The target was osmotically-inducible protein Y from Pseudomonadota, of which the sequence used may represent a single domain. The site addressed by the binder, an antibody Fv, comprised helical surface, neighboring loops and a short stretch of strand.

Target sequence: MLQRQKSEGTGGYIDDTVVTTKVKSALLADKTIKSTEISVETFKGKVQLSGFVSSSADANRAVQVTRGVAGVKSVENDMRIK

Starting Fv: VH: QVQLQESGPGLVKPSETLSLTCTVSGFSLSDSSLHWVRQAPGKGLEWLGVIYDDGNIYYNTPFTSRLTISVDTSKNQFSLKLSSVTAADTAVYYCARLGDDEEDHWGQGTLVTVSS VL: EIVLTQSPDFQSVTPKEKVTITCRASQSVLNDLHWYQQKPDQSPKLLIKHASTLESGIPSRFSGSGSGTDFTLTINSLEAEDAATYYCQQRFLAPITFGQGTKLEIK

Structure prediction before any mutation:
């Protein structure tokens, strides 16, 4: 019988699953970028964005939106322009 | 047992710098964060910023030019400096641990009055 | 930034009555909305996390509901010790923001 491992942190813990979900939701809510082609990976609050966007302005917006999510320590932009 | 305690001078003169320390105990600083919140007398709660265990910081926008948050892990201390204070900065200042899926921990708060 | 608007600002309430406080967010905060109680000269105390999860040690007369933009804190049978100011807080986006507060007094 498997038990859930990530829900048993100590106080103040950053939950990467929660952060990833919030980042994906924030990007989807932003109507100025096409978030369905952006991949989000989180490790200890450090978020990597990858995939494809239409312009550097869209990439910059995606990074700014991601940086604004509570629990995000830093953002690595690995997106490419189509 | 987790404890947070704010300390610093209770009175600061206008245009000077407000300096506070939050001393923490009872938890590991690894993968953690500390928030600063203030409350002007009779008013609501205002979030000032957060510092993460790796030193990364997010400041609330109105404070980005005046506010410095830092950590000294060797002393289990977090610090807040707010420059160029006015009477509008009179408030109770709290440090707090605000976890995603865990308990909150707040200090008792310390009143700072900005007055001549 | 996400603005949280509480209603009402103030309410005087008879003991044993049901109290309802609302919090409206200017945009969706998912379920990342939390409720605090603050008594005079005390630190805020977390009551409800993630919209509806009761914090350990909080009486069961407190409950929370809602998601997205509209949230409610309910006190099912008010007791005298519940006289306090109540705040909602969102932790979805930084800056973390609070509602303006709802002060409850006992008649």
């Amino acid at each position: 019988m498997l038990q859930r491992q990530k829900s048993e942190g100590t106080g103040g813990y950053i939950d990467d699953t929660v952060v990833t979900t919030k980042v994906k939701s924030a990007l989807l809510a932003d109507k100025t970028i096409k978030s369905t082609e952006i991949s989000v990976e989180t490790f200890k609050g450090k978020v990597q964005l990858s995939g494809f966007v239409s312009s550097s302005a869209d990439a910059n917006r995606a990074v700014q939106v991601t940086r604004g999510v509570a629990g995000v320590k830093s953002v690595e932009n690995d997106m490419r322009i189509k | 047992q987790v404890q947070l305690q704010e300390s610093g001078p209770g009175l600061v003169k206008p245009s000077e710098t407000l300096s506070l320390t939050c001393t923490v105990s009872g938890f590991s600083l690894s993968d953690s964060s500390l928030h600063w919140v203030r409350q002007a007398p009779g008013k609501g709660l205002e979030w000032l910023g957060v510092i993460y265990d790796d030193g990364n910081i997010y400041y609330n926008t109105p404070f980005t030019s005046r506010l410095t948050i830092s950590v000294d892990t060797s002393k289990n201390q977090f610090s807040l400096k707010l420059s160029s204070v006015t009477a509008a900065d009179t408030a109770v200042y709290y440090c707090a641990r605000l976890g995603d899926d865990e308990e909150d921990h707040w200090g008792q708060g310390t009143l700072v009055t900005v007055s001549s | 930034e996400i603005v949280l608007t509480q209603s009402p600002d103030f309410q005087s309430v008879t003991p044993k009555e049901k109290v309802t406080i609302t919090c409206r967010a200017s945009q969706s905060v998912l379920n990342d909305l939390h409720w605090y109680q603050q008594k005079p000269d005390q630190s805020p105390k977390l009551l409800i996390k993630h919209a509806s999860t009761l914090e350990s040690g909080i009486p069961s007369r407190f409950s929370g509901s809602g998601s997205g933009t509209d949230f409610t804190l309910t006190i099912n049978s008010l007791e005298a010790e519940d006289a306090a100011t109540y705040y909602c807080q969102q932790r979805f986006l930084a800056p973390i923001t609070f509602g303006q507060g709802t002060k409850l007094e006992i008649k």

All structures and effects on binding described here were computed, and none was tested by experiment. Binder residues are marked HC (heavy chain) or LC (light chain), and unmarked residues belong to the target. Numbering runs sequentially along each chain and follows no antibody scheme. Each candidate was made from the running best, initially the starting Fv, and compared with it.

Candidate 1 changed HC glycine 99 to asparagine and HC aspartate 101 to tyrosine, both in CDR-H3. The glycine had grazed Gly12, and the aspartate had lain near the like-charged Asp15. Predicted affinity was lower, and the substitutions were dropped. HC Tyr101 packed against Asp15 and Val18, but HC Asn99 found no stable partner and LC Phe92 lost contact with Ala26. Any relief of charge repulsion may have been outweighed by the cost of fitting larger side chains into the loop.

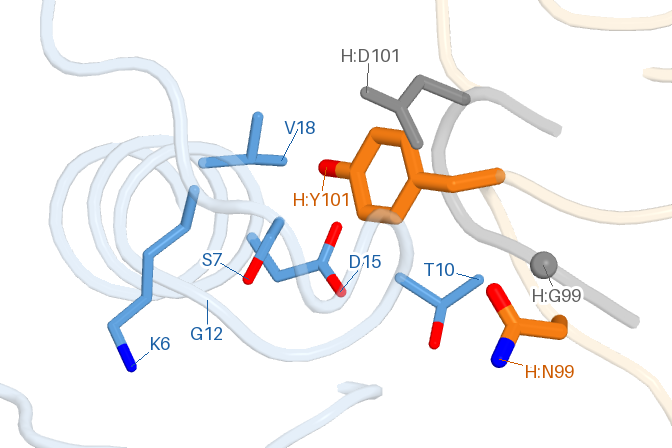
HC glycine 99 to asparagine and HC aspartate 101 to tyrosine near Gly12, Asp15 and Val18, with old side chains in gray, new ones in orange and target residues in blue. The close-ups each come from a single predicted structure, whose polar contacts are dashed; the text counts only contacts that most of the models share.

Candidate 2 combined HC serine 32 to threonine in CDR-H1 with HC tyrosine 52 to aspartate in CDR-H2. The serine had only brushed Gly12, whereas the tyrosine had rested against Ile14, Gly71 and Lys73 and hydrogen-bonded to the Gly71 backbone. The pair underperformed in silico by a wide margin and was not kept. Neither new residue held a contact, and the pose shifted: LC Ala94 settled against Gly68, while LC Leu30 left Ser25 and LC Arg91 lost its hydrogen bond to Lys22. Removing the aromatic ring was the likelier cause, although the substitutions were not separated.

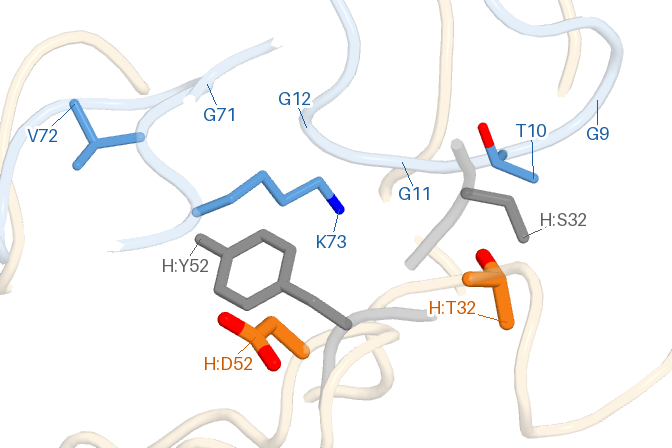
HC serine 32 to threonine and HC tyrosine 52 to aspartate, with target Gly12, Gly71, Val72 and Lys73.

Candidate 3 changed HC aspartate 31 to lysine in CDR-H1 and LC phenylalanine 92 to tryptophan in CDR-L3. The aspartate had contacted Tyr13 and formed a salt bridge with Lys44. The phenylalanine had lain against Lys22 and Ala26, with a main-chain hydrogen bond to Ala70. Together the changes were predicted to destabilize the complex severely, and the starting Fv stood. No reliable pose emerged, so repulsion from Lys44 and crowding by the larger ring remained conjectures.

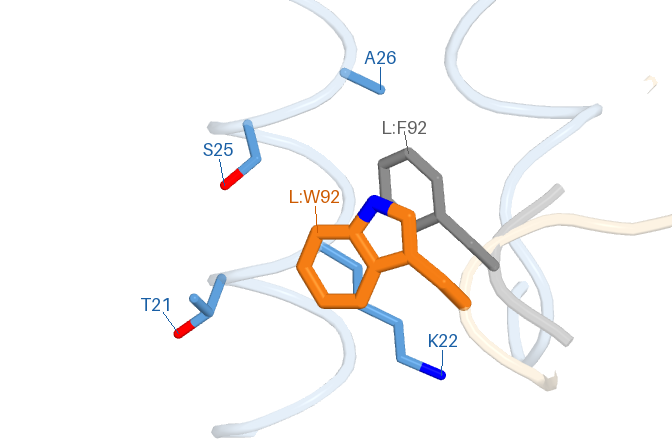
LC phenylalanine 92 to tryptophan beside target Thr21, Lys22, Ser25 and Ala26.

Candidate 4 paired HC tyrosine 52 to asparagine with LC leucine 93 to arginine in CDR-L3. The tyrosine had engaged Ile14, Gly71 and Lys73, and the leucine had packed against Val69. Predicted affinity was much lower, and neither substitution was retained. The binder could not be placed with confidence, plausibly because a packing ring had been removed and a nonpolar contact had been given a charge.

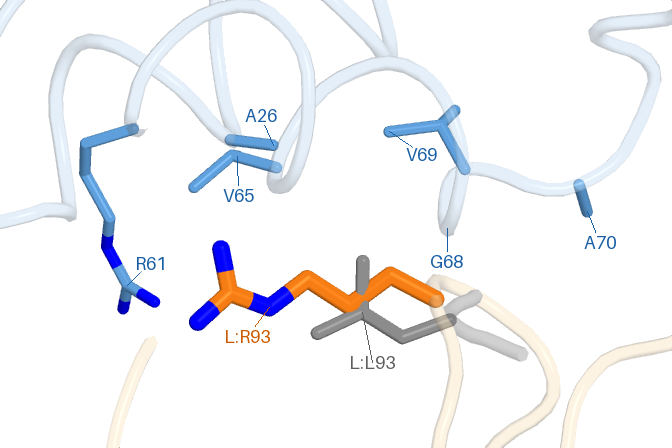
LC leucine 93 to arginine near target Val65, Gly68, Val69 and Ala70.

Candidate 5 changed LC phenylalanine 92 to leucine and LC leucine 93 to isoleucine. Between them, the original side chains had covered Lys22, Ala26 and Val69. This design greatly underperformed the running best in silico and was discarded. Its binding geometry was also uncertain. Since both replacements were nonpolar, the result suggested that this patch depended on side-chain shape as well as hydrophobicity.

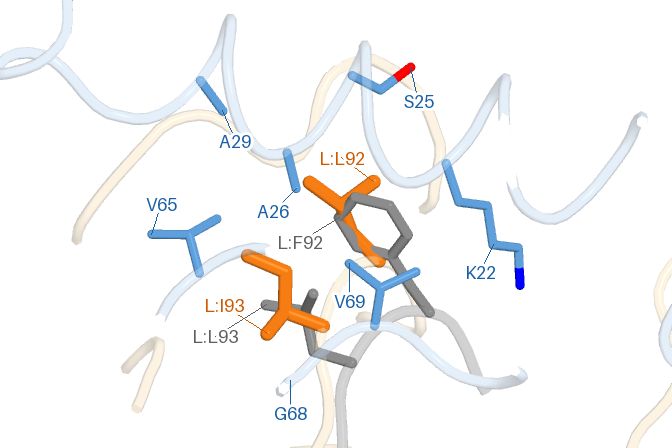
LC phenylalanine 92 to leucine and LC leucine 93 to isoleucine, with target Lys22, Ser25, Ala26 and Val69.

Candidate 6 carried one CDR-L3 substitution, LC arginine 91 to isoleucine. The arginine had hydrogen-bonded to Lys22 through its own backbone. The change was predicted to destabilize the complex and was set aside. In a shifted pose, LC Ile91 lacked that bond and only skimmed Ala70, although HC Asp100 gained a salt bridge to Lys22 and LC Leu93 reached Gly68. A β-branched side chain may have altered how the loop presented its backbone.

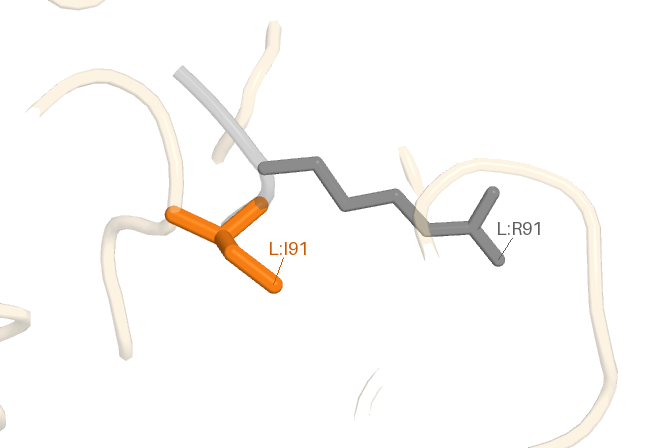
LC arginine 91 to isoleucine, with no target residue near enough to be drawn.

Candidate 7 changed HC tyrosine 58 to histidine in CDR-H2 and HC aspartate 100 to glutamate in CDR-H3. The tyrosine had lightly touched Arg67, and the aspartate had hydrogen-bonded to the Asp15 backbone. Predicted affinity was higher, and this design became the running best. HC His58 still only brushed Arg67, while HC Glu100 kept just a marginal contact with Asp15. These contacts did not explain the gain, and neither substitution could be credited alone.

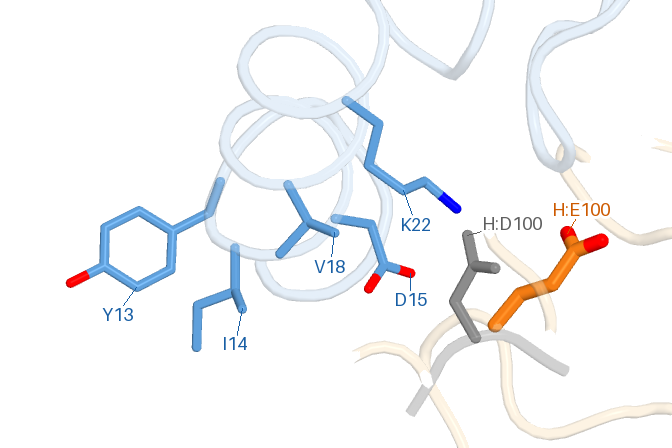
HC aspartate 100 to glutamate near target Ile14, Asp15, Val18 and Lys22.

Candidate 8 changed LC leucine 30 to alanine in CDR-L1, where the leucine had rested on the helix residues Lys22 and Ser25. The substitution was predicted to destabilize the complex strongly, so the leucine stayed. LC Ala30 made no persistent contact, and new packing by HC Tyr52 against Ile14 and by HC Arg97 against Gly11 and Gly12 did not compensate. A methyl group was probably too short to reach the helix.

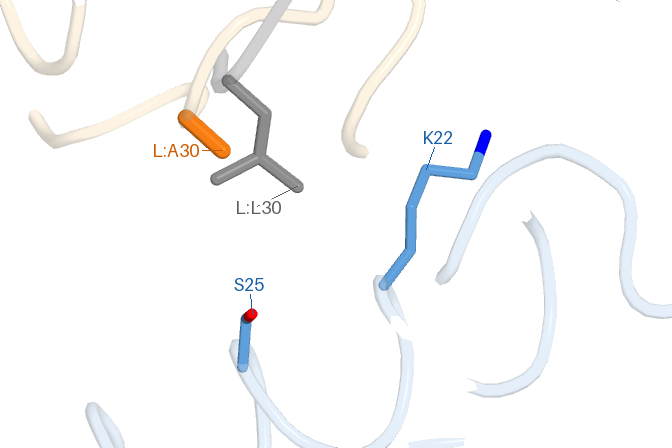
LC leucine 30 to alanine opposite target Lys22 and Ser25.

Candidate 9 combined HC serine 28 to threonine in CDR-H1 with LC leucine 30 to arginine. The serine had lacked a stable contact, while the leucine had covered Lys22 and Ser25. Predicted affinity was essentially unchanged, and the running best was kept. HC Thr28 remained unengaged, but LC Arg30 packed against Ser25 and hydrogen-bonded to it. LC Phe92 also reached Ser25, while LC Asp32 lost its salt bridge to Lys22. Unlike alanine, arginine appeared long enough to hold the helix, with gains and losses roughly cancelling.

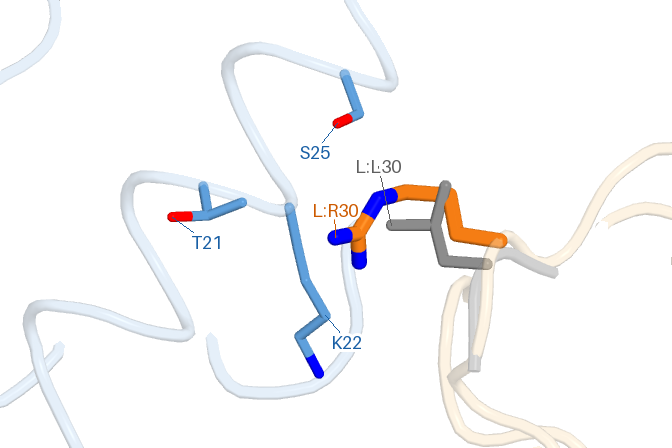
LC leucine 30 to arginine beside target Thr21, Lys22 and Ser25.

Candidate 10 changed LC aspartate 32 to glutamate in CDR-L1. The aspartate had formed a salt bridge with Lys22. The variant outperformed the running best in silico and replaced it. LC Glu32 preserved the salt bridge and also packed against the lysine. The extra methylene probably let it lie along the lysine side chain while keeping the charges paired.

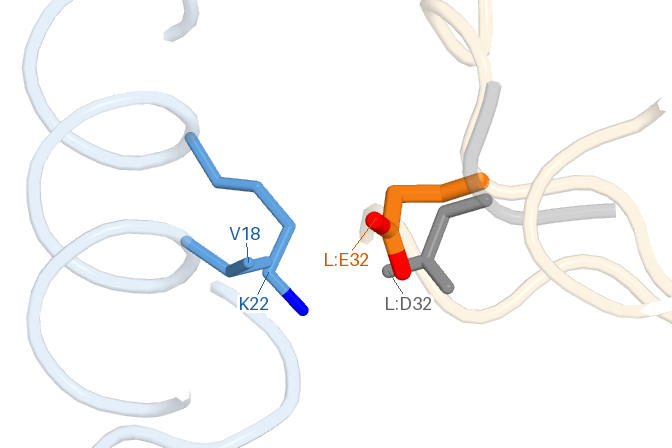
LC aspartate 32 to glutamate with target Val18 and Lys22.

Candidate 11 changed HC serine 28 to isoleucine and HC aspartate 31 to alanine. The serine had no lasting partner, and the aspartate had both packed against Lys44 and paired with its charge. The design performed about as well as the running best in silico and was not adopted. HC Ile28 grazed Glu8, HC Ala31 still touched Lys44, and HC Tyr52 gained contact with Ile14. The Lys44 salt bridge thus seemed dispensable, unless the added packing had offset its loss.

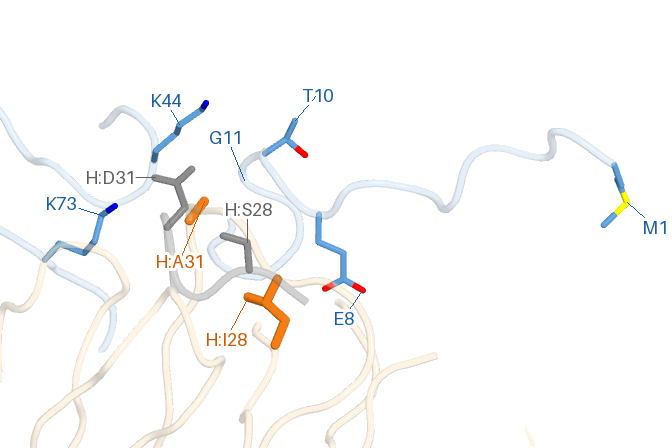
HC serine 28 to isoleucine and HC aspartate 31 to alanine near target Glu8 and Lys44.

Candidate 12 paired HC aspartate 54 to glycine in CDR-H2 with HC leucine 98 to isoleucine in CDR-H3. The aspartate had lain against Lys73, and the leucine had made no sustained target contact. The substitutions were predicted to stabilize the complex, and both were carried forward. HC Gly54 only brushed Lys73 and Ser74, and HC Ile98 stayed out of contact. However, the pose shifted, and HC Asn56 formed hydrogen bonds to the backbones of Arg67, Val72 and Lys73. Glycine's conformational freedom may have let CDR-H2 settle against this loop, although a contribution from the isoleucine could not be excluded.

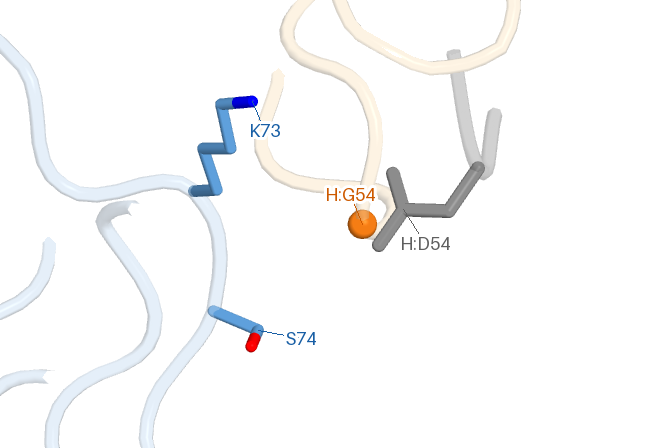
HC aspartate 54 to glycine beside target Lys73 and Ser74.

Candidate 13 changed HC tyrosine 52 to histidine and, in CDR-H3, HC arginine 97 to lysine. The tyrosine had packed along Gly71, Val72 and Lys73 and hydrogen-bonded to the Gly71 backbone, while the arginine by then had no stable contact. There was little difference in predicted affinity, and the running best stood. In a shifted pose, HC His52 touched Lys73 and hydrogen-bonded to the Val72 backbone, and HC Lys97 remained unengaged. HC Asn56 exchanged its earlier hydrogen bonds for a different one to the Lys73 backbone. Histidine may have stood in for tyrosine because it too combines a ring with a hydrogen-bond donor.

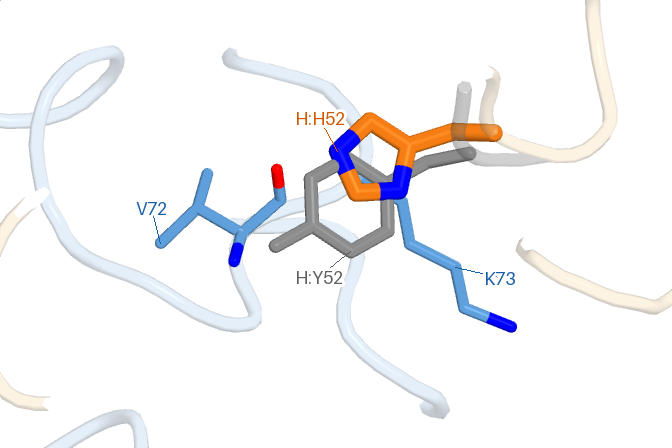
HC tyrosine 52 to histidine near target Val72 and Lys73, with the old binder superimposed on the new pose.

Candidate 14 combined HC phenylalanine 27 to asparagine in CDR-H1 with LC glutamate 32 to tyrosine. The phenylalanine had held no target contact, whereas the glutamate had packed against Lys22 and formed a salt bridge with it. The pair underperformed in silico and was dropped. HC Asn27 found no partner, and LC Tyr32 lay against Val18 and Lys22 without the charge pairing. LC Leu30 also lost its contacts with Lys22 and Ser25. The combined losses on the helix were a likely cause, though removing the phenylalanine could also have disturbed CDR-H1.

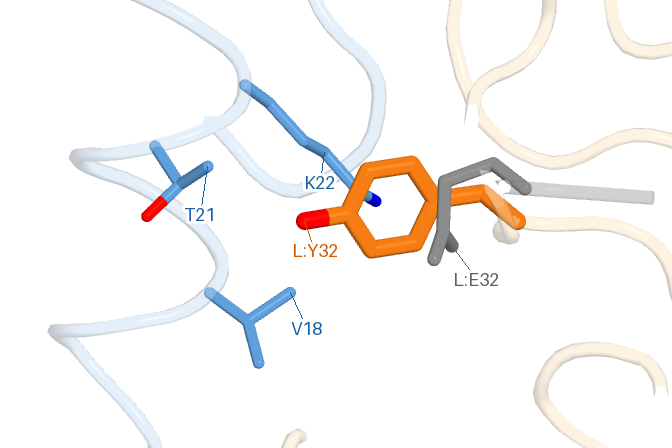
LC glutamate 32 to tyrosine with target Val18, Thr21 and Lys22.

Candidate 15 changed HC tyrosine 52 to phenylalanine. The tyrosine had covered Gly71, Val72 and Lys73 and hydrogen-bonded to the Gly71 backbone. Predicted affinity was far lower, and the tyrosine was retained. HC Phe52 still packed along that loop and added Ile14, and HC Arg97 reached Gly11. Yet the bond to Gly71 was gone, the pose shifted, and HC Asn56 lost its hydrogen bonds to Arg67, Val72 and Lys73. Because only a hydroxyl had been removed, and histidine had been tolerated, a hydrogen bond from this ring probably helped position CDR-H2.

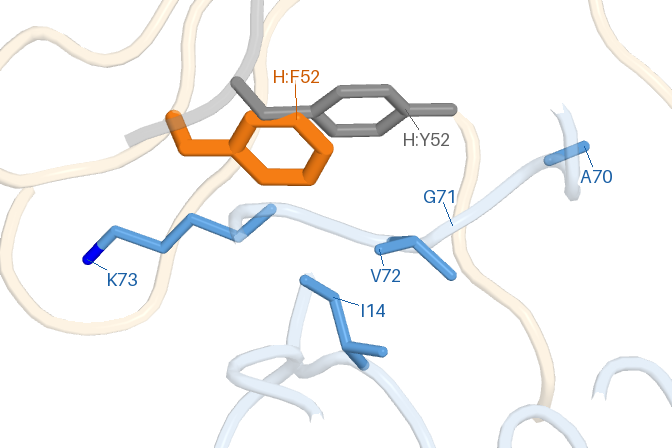
HC tyrosine 52 to phenylalanine near target Ile14, Gly71, Val72 and Lys73.

The best design overall was candidate 12, whose predicted affinity was far higher than that of the starting Fv and whose interface was modeled with confidence. It carried HC aspartate 54 to glycine, HC tyrosine 58 to histidine, HC leucine 98 to isoleucine, HC aspartate 100 to glutamate and LC aspartate 32 to glutamate.

Final Fv: VH: QVQLQESGPGLVKPSETLSLTCTVSGFSLSDSSLHWVRQAPGKGLEWLGVIYDGGNIHYNTPFTSRLTISVDTSKNQFSLKLSSVTAADTAVYYCARIGEDEEDHWGQGTLVTVSS VL: EIVLTQSPDFQSVTPKEKVTITCRASQSVLNELHWYQQKPDQSPKLLIKHASTLESGIPSRFSGSGSGTDFTLTINSLEAEDAATYYCQQRFLAPITFGQGTKLEIK

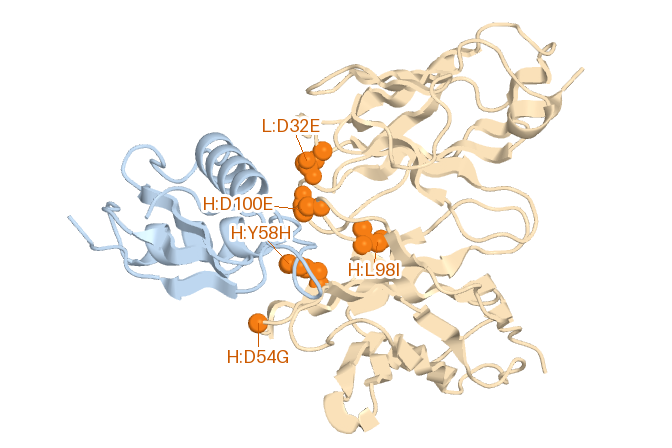
The whole final complex, with the target in pale blue, the binder in pale orange and side chains that differ from the start as orange spheres.

The predictions favored a binder that held two patches. On the helix bearing Lys22, Ser25 and Ala26, they favored glutamate at LC position 32, for charge pairing with added packing, and a side chain with the reach of leucine or arginine at LC position 30. They also favored leaving CDR-L3 intact: LC Phe92, LC Leu93 and LC Ile96 packed against the helix, Val69 and Ala70 respectively, while the loop's backbone hydrogen-bonded to Lys22, Gly68 and Ala70.

Around Arg67 and the loop from Gly71 to Lys73, the predictions favored hydrogen bonds to the target backbone. These came from a donor-bearing ring at HC position 52 (tyrosine, with histidine apparently tolerated) and from HC Asn56 and HC His58, possibly helped by glycine at HC position 54. The salt bridge to Lys44 appeared to matter less. The changes to avoid, by these predictions, were removing the hydroxyl of HC Tyr52, trimming LC Leu30 to alanine and placing isoleucine at LC position 91. Paired substitutions also argued, less directly, against short polar residues at HC position 52, tyrosine at LC position 32 and reshaping LC Phe92 or LC Leu93.